Biochemist: A glutamate on one of the target's helices faces a tyrosine and a pair of arginines from our nanobody. The target is a PaRep2b domain-containing protein from an unclassified Pyrobaculum, possibly just one domain of it.

Target: MEEGRSRSALRLVGLERDGVKVLDVKTEEKDDKLYVTLRAEVDGAAGEYKITFYREGSGARRLMFYVKGEEAVARVVKLVEVLTGERPSVAERPDGLTRIGGAGRHIDALARYEELREAIERWSNR

Starting nanobody: DVQLQASGGGSVQAGGSLRLSCVASQNISNALFVGWYRQVPGSQRERVALILTSVILYAGSVEGRFTISRDNAKNSIYLQMNNLKPEDSAVYYCRAQFKNDYWGQGTQVTVSS

The predicted pose of the binder on its target:
Amino acid sequence: MEEGRSRSALRLVGLERDGVKVLDVKTEEKDDKLYVTLRAEVDGAAGEYKITFYREGSGARRLMFYVKGEEAVARVVKLVEVLTGERPSVAERPDGLTRIGGAGRHIDALARYEELREAIERWSNR
Amino acid sequence: DVQLQASGGGSVQAGGSLRLSCVASQNISNALFVGWYRQVPGSQRERVALILTSVILYAGSVEGRFTISRDNAKNSIYLQMNNLKPEDSAVYYCRAQFKNDYWGQGTQVTVSS
């Protein structure tokens, strides 16, 4: 199971890796979106991380975070890389917020966690 | 406690190049982010470049001309500055964010036309 591939937990809650500890997860489906709220420590700082899953007009699956400030951006980037093994996109906005984004490969990586799999599959099949 | 020592500044003609170095007193592989900022007297310090794990961000005014990098084995952060312009003249500061925020002492870059 572990040999020959990245060491990542199949369970999200209780994961502790590379300075990321996931403490809790909540999901909520509303309209055509999925909202995931993670409570986690990233490099020793506890925080709440809200992920919005949505579809573009093309139907492409996307996820995003909106955060403000360099420290928050860095913590979200690290969280995404640890949980998915994939680099997120980072786009700074004129209003001072930063949009951190992911695509299907990030979403598929998150769907491997037991706590997220059903919610992501339901959302994906709509 | 982390000490950052910046060096590599100097005077250069427009179009020239400089390479800034910043040596940390301890391991920087665990920094949340590292970067370079610059400041002209009387202005606010502005971000030039950041490394956020594998994501790199540049100020629009330097993108394509400057390259940030780091060497964790040497506890060092670098800024390669090519095609320098007079408006790049400033004191350049390196930064490393852990639980606390650490700044280098600065190194002066002066670009003459």

How do they fit together?

Structural biologist: Every structure and ranking here is computed, and no affinity has been measured. Numbering is sequential along each chain, without an antibody scheme. That glutamate, the target's Glu70, forms salt bridges with the binder's framework Arg47 and CDR3 Arg95, and a hydrogen bond with framework Tyr37. The target's helical surface continues through Ala74 and Val77 to Glu81, beside loop residues Arg87 and Pro88 and strand residues Val90 and Glu92. CDR1 and CDR2 cover much of this site. Each mutant is built on the incumbent, the best design so far, and compared with it.

Biochemist: What does p.Ser54Ala do in the binder's CDR2?

Structural biologist: It ranks lower. Ser54 hydrogen-bonds to the target's Glu81, whereas alanine only grazes Glu81 and Arg87. The missing hydroxyl is the likely cost, so serine stays.

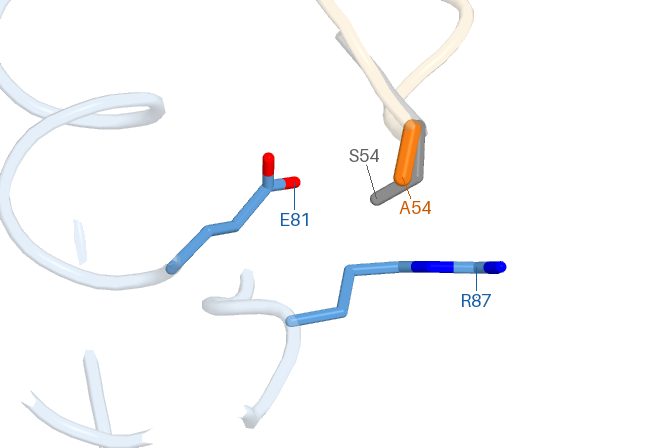
The p.Ser54Ala mutation beside target Glu81 and Arg87, with the old side chain gray, the new one orange and target residues blue. These views use one predicted model apiece and draw its polar contacts as dashes; the text goes by what most predictions agree on, which may be fewer bonds.

Biochemist: And p.Ser54Asp?

Structural biologist: The predicted effect is strongly negative, and the binder cannot be placed reliably. Aspartate would replace a hydrogen-bond donor with a negative charge next to the target's Glu81, which suggests repulsion.

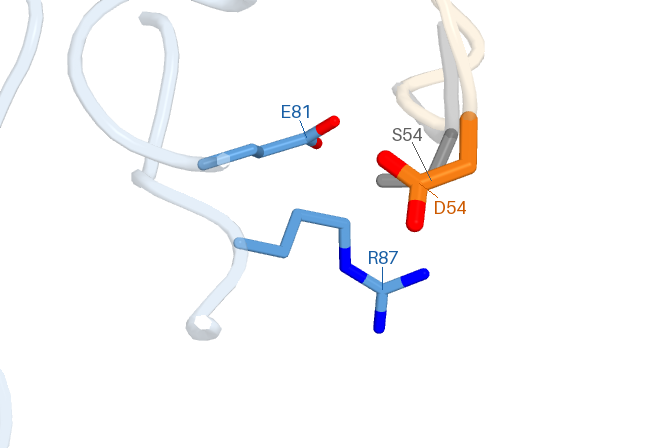
The p.Ser54Asp mutation with target Glu81 and Arg87.

Biochemist: How about p.Leu32Met in CDR1?

Structural biologist: That ranks lower. Leu32 rests against the target's Glu71, Ala74 and Arg75, and methionine lets go of Ala74. The binder's Phe33 also leaves Ala74, and Tyr37 loses its packing against Glu70. Leucine's branched shape may seat this loop better.

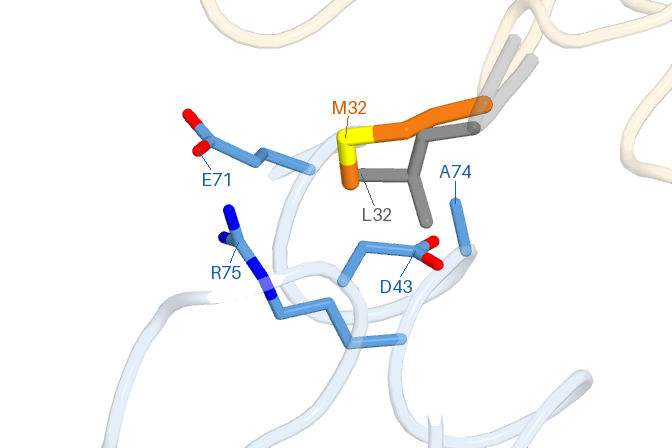
The p.Leu32Met mutation with target Glu71, Ala74 and Arg75.

Biochemist: Next door, p.Phe33Gly?

Structural biologist: It is expected to reduce affinity greatly. The Phe33 ring covers the target's Glu70 and Ala74, while glycine makes no lasting contact. The binder shifts, and its Leu32 comes off Ala74. Tiny alanine leaves room on a helix that a bulky partner can fill, and the ring seems to do that.

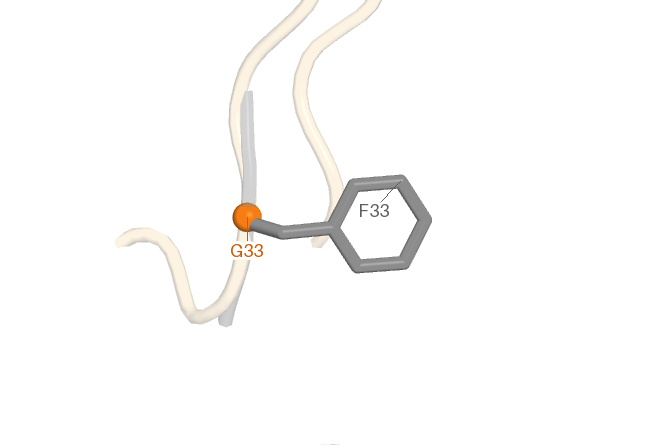
The p.Phe33Gly mutation, with the earlier binder laid onto the new pose and no target residue near enough to draw.

Biochemist: What about p.Leu32Thr/p.Leu57Phe, spanning CDR1 and CDR2?

Structural biologist: The pair ranks far lower. The shorter Thr32 keeps the target's Ala74 but gives up Glu71 and Arg75. Phe57 trades leucine's hydrophobic partner, Val90, for the charged Glu92. Either could hurt, and new helix contacts from the binder's Phe33 and Leu52 do not compensate.

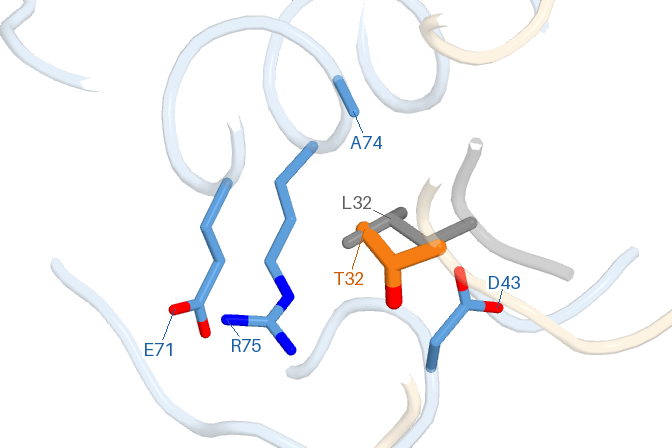
The p.Leu32Thr mutation with target Glu71, Ala74 and Arg75.

Biochemist: And p.Leu52Pro/p.Ser54Val/p.Arg95Glu?

Structural biologist: A large negative effect is predicted, with no dependable pose. Proline replaces a CDR2 leucine lying against the target's Ala74, valine removes the hydroxyl facing Glu81, and glutamate puts a like charge where arginine pairs with Glu70. The blame cannot be divided, and the starting design remains the incumbent.

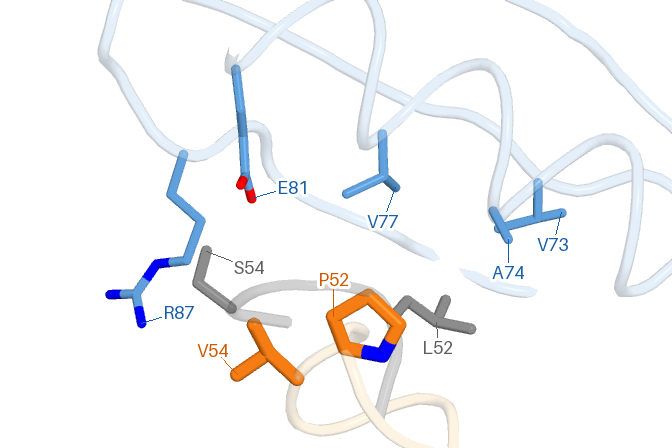
The p.Leu52Pro/p.Ser54Val mutations laid onto the incumbent's pose, with target Ala74, Val77, Glu81 and Arg87.

Biochemist: How does p.Asn30Gly/p.Thr53Met fare?

Structural biologist: It ranks higher and becomes the incumbent. In CDR2, Thr53 only skims the target's Val77, Lys78 and Glu81, but methionine settles against them. Its long nonpolar side chain suits valine and the carbon stems of charged residues. The binder's Ser54 also gains a backbone hydrogen bond to Glu81. CDR1 position 30 has no stable contact either way, so Met53 is the likelier cause, though it is not tested alone.

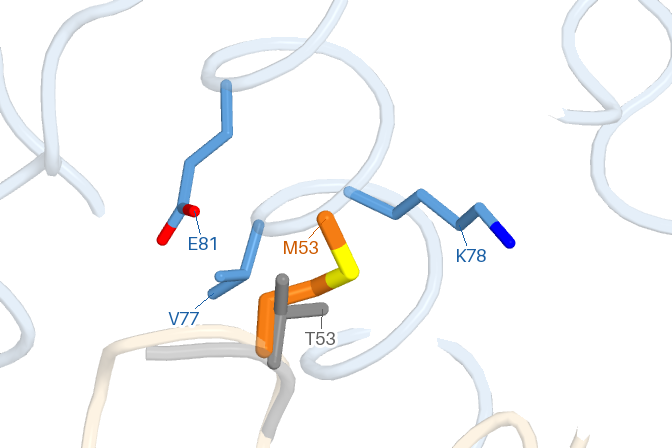
The p.Thr53Met mutation with target Val77, Lys78 and Glu81.

Biochemist: In CDR3, what does p.Gln97Phe do?

Structural biologist: This is expected to enhance affinity, and it is carried forward. Glutamine hardly reaches the target's Glu71, while phenylalanine lies against it, probably burying more surface along the glutamate's stem.

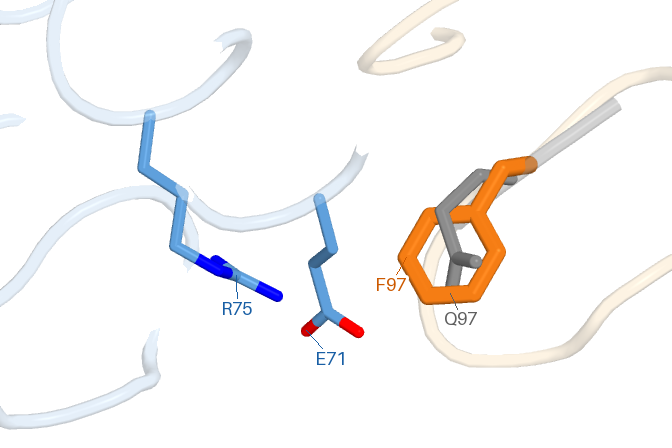
The p.Gln97Phe mutation with target Glu71 and Arg75.

Biochemist: Within CDR2, p.Leu50Val/p.Ser54Tyr/p.Val55Ile?

Structural biologist: That mutant ranks much lower. Val50 still meets the target's Glu70. Tyr54 reaches Val77 and Arg87 and hydrogen-bonds to the Pro88 backbone, but abandons Glu81. Ile55 keeps Val77 and Val90 while losing Arg87 and Pro88. Farther off, the binder's Leu32 and Phe33 leave Ala74, and Tyr37 loses its hydrogen bond to Glu70. The added bulk may unseat the interface.

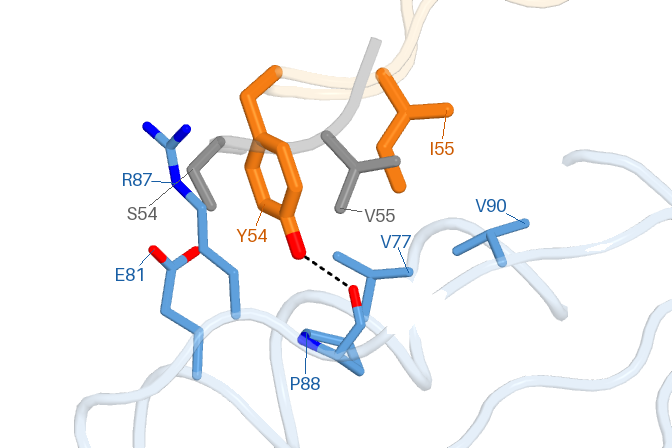
The p.Ser54Tyr/p.Val55Ile mutations with target Val77, Glu81, Arg87, Pro88 and Val90.

Biochemist: What happens with p.Ser54Pro?

Structural biologist: The predicted effect is sharply negative. Proline touches the target's Glu81 and Arg87, but with neither a hydroxyl nor a backbone NH, it cannot reproduce serine's hydrogen bonds to Glu81. The binder's Met53 also loses its hold on the helix, perhaps because the loop is reshaped.

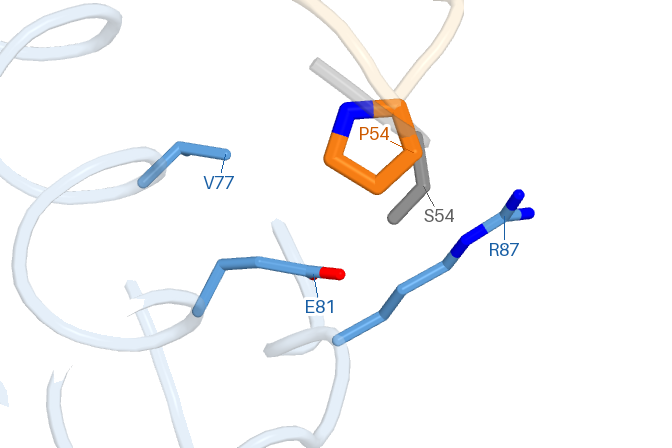
The p.Ser54Pro mutation with target Val77, Glu81 and Arg87.

Biochemist: And p.Leu50Pro/p.Leu52Val/p.Ser54Glu?

Structural biologist: It ranks far below the incumbent, and no credible complex emerges. The leucines it replaces cover the target's Glu70, Ala74 and Val77. Proline could distort CDR2, valine has less reach, and glutamate would face the like-charged Glu81. Any of these might be responsible.

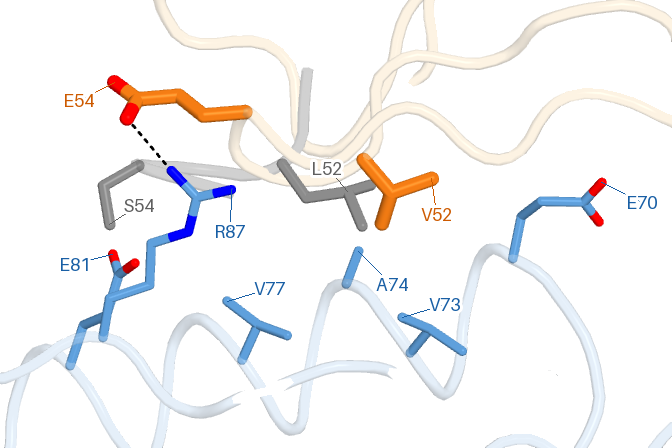
The p.Leu52Val/p.Ser54Glu mutations with target Ala74, Val77, Glu81 and Arg87.

Biochemist: How about p.Leu32Ile/p.Phe33Pro/p.Leu57Arg?

Structural biologist: A large reduction in affinity is expected, and the pose is too uncertain to read. In the incumbent, Leu32 meets the target's Ala74, Arg75 and Lys78, Phe33 covers Glu70 and Ala74, and Leu57 meets Val90. Losing the ring may suffice, given the glycine result, but reshaping position 32 or putting a charge beside Val90 could contribute.

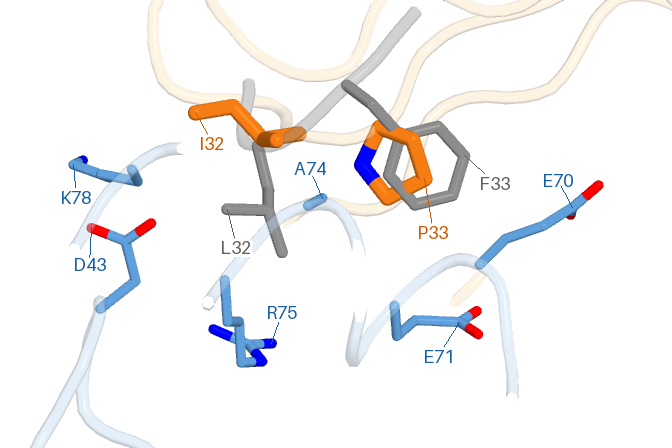
The p.Leu32Ile/p.Phe33Pro mutations with target Glu70, Ala74, Arg75 and Lys78.

Biochemist: What of p.Val55Tyr/p.Arg95Lys?

Structural biologist: They rank much lower together. Tyr55 keeps valine's contacts with the target's Val77, Arg87, Pro88 and Val90, and adds a hydrogen bond to the Pro88 backbone. Lys95, though still positive, loses the salt bridge to Glu70. The binder's Asp101 ends up near the like-charged Glu71, and Met53 and the Ser54 backbone disengage from Glu81. Arginine's reach and forked tip may matter, but tyrosine's bulk could also be at fault.

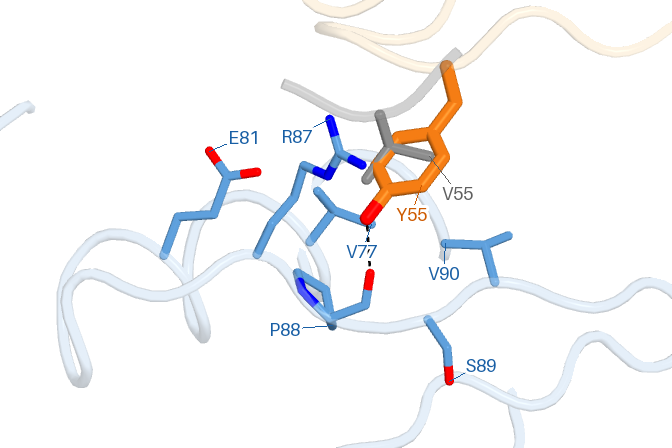
The p.Val55Tyr mutation with target Val77, Arg87, Pro88 and Val90.

Biochemist: And p.Leu52Met/p.Ser54Thr/p.Phe98Asp?

Structural biologist: The predicted effect is positive, so this becomes the incumbent. Met52 extends leucine's coverage of the target's Ala74 and Val77 to Glu70 and Val73. Thr54 retains a hydroxyl, nestles against Glu81, and hydrogen-bonds to both Glu81 and Arg87 through its side chain and backbone. CDR3 position 98 has no persistent contact before or after. The CDR2 changes are plausible causes, but neither is isolated.

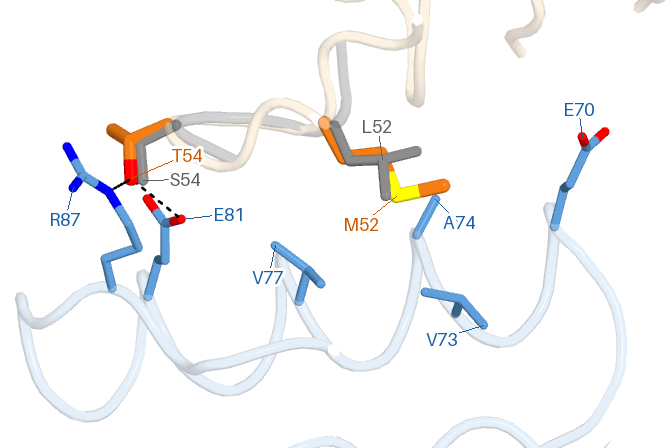
The p.Leu52Met/p.Ser54Thr mutations with target Glu70, Val73, Ala74, Val77, Glu81 and Arg87.

Biochemist: Where does p.Leu50Val/p.Phe97Asp land?

Structural biologist: It ranks far lower. Val50 loses leucine's contact with the target's Glu70, and Asp97 loses the ring's contact with Glu71. The pose moves, taking the binder's Met52 off Glu70 too. Shorter side chains and an added acid near these glutamates probably both count against it.

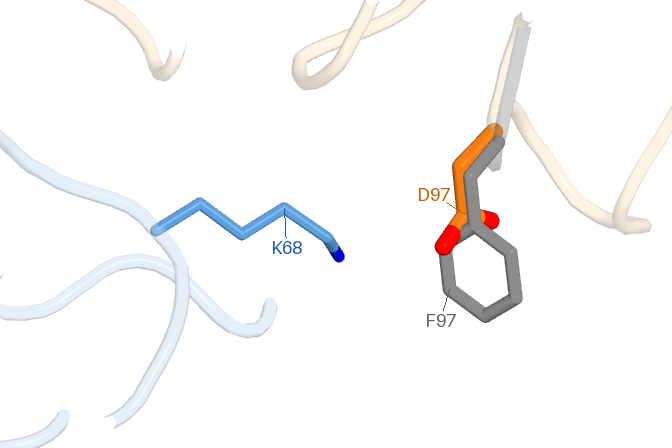
The p.Phe97Asp mutation near target Lys68, with the earlier binder laid onto the new pose.

Biochemist: What does p.Thr54Val do?

Structural biologist: It is expected to reduce affinity substantially. Valine touches the target's Arg87, but the hydrogen bonds to Glu81 and Arg87 disappear, and the binder's Met52 leaves Val77. Valine is nearly threonine's shape with a methyl replacing the hydroxyl, so this points strongly to the hydroxyl.

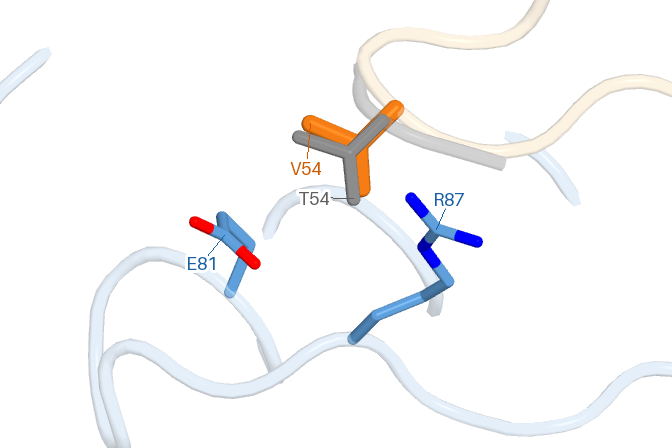
The p.Thr54Val mutation with target Glu81 and Arg87.

Biochemist: And p.Leu32Ala/p.Met52Arg/p.Leu57Ser?

Structural biologist: The predicted effect is heavily negative, without a trustworthy pose. Alanine and serine shrink the leucines that meet the target's Ala74, Arg75 and Val90, while arginine would bring a charge onto the nonpolar Val73, Ala74 and Val77. Their separate effects are unknown, and none is kept.

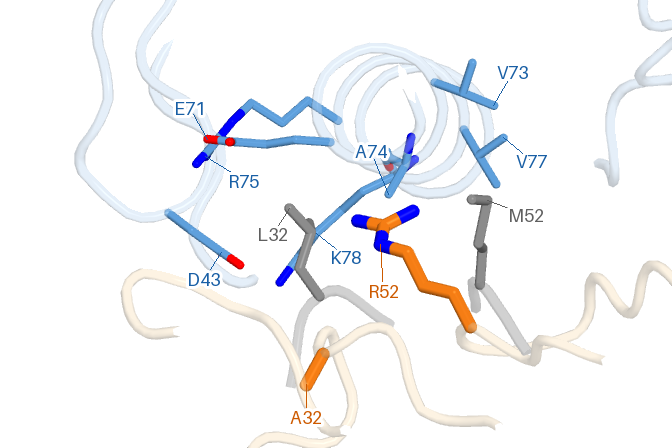
The p.Leu32Ala/p.Met52Arg mutations laid onto the incumbent's pose, with target Val73, Ala74, Arg75 and Val77.

Biochemist: Which design comes out best overall?

Structural biologist: The one carrying p.Asn30Gly/p.Leu52Met/p.Thr53Met/p.Ser54Thr/p.Gln97Phe/p.Phe98Asp. It ranks far higher than the start, and its interface is predicted with confidence.

Final nanobody: DVQLQASGGGSVQAGGSLRLSCVASQNISGALFVGWYRQVPGSQRERVALIMMTVILYAGSVEGRFTISRDNAKNSIYLQMNNLKPEDSAVYYCRAFDKNDYWGQGTQVTVSS

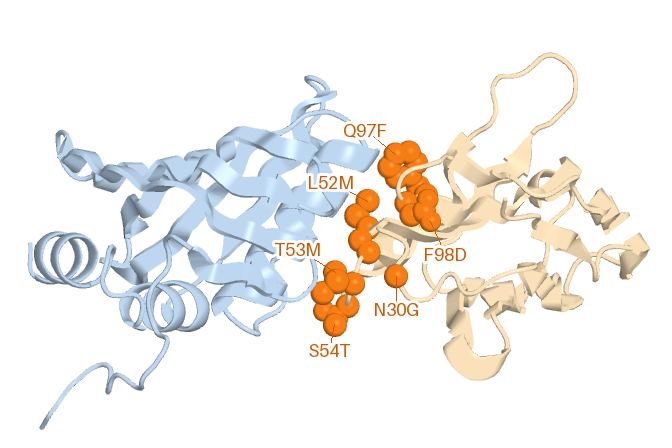
The final complex, with the target pale blue, the binder pale orange and side chains that differ from the start as orange spheres.

Biochemist: So what does this target want from a binder?

Structural biologist: The predictions favor nonpolar cover along the helix, with polar anchors at either end. At one end, the binder's Tyr37 and Arg95 engage the target's Glu70, while Arg47 pairs with Glu92. At the other, binder position 54 needs a small hydroxyl-bearing side chain for the target's Glu81, with threonine also engaging Arg87.

For the cover, they favor binder Leu32 and Phe33 over the target's Ala74, Leu50 against Glu70, methionines at 52 and 53 around Val77, and Phe97 against Glu71. Binder Val55 and Leu57 supply hydrophobic partners for the target's Val90. Support for positions 50, 52, 53, 55, 57 and 95 comes only from combined mutations.

They disfavor losing the hydroxyl at 54 or the ring at 33, placing acids opposite the target's glutamates, and putting prolines into the contacting loops. Even mild-looking swaps, such as methionine at 32 or valine for threonine at 54, are predicted to weaken binding.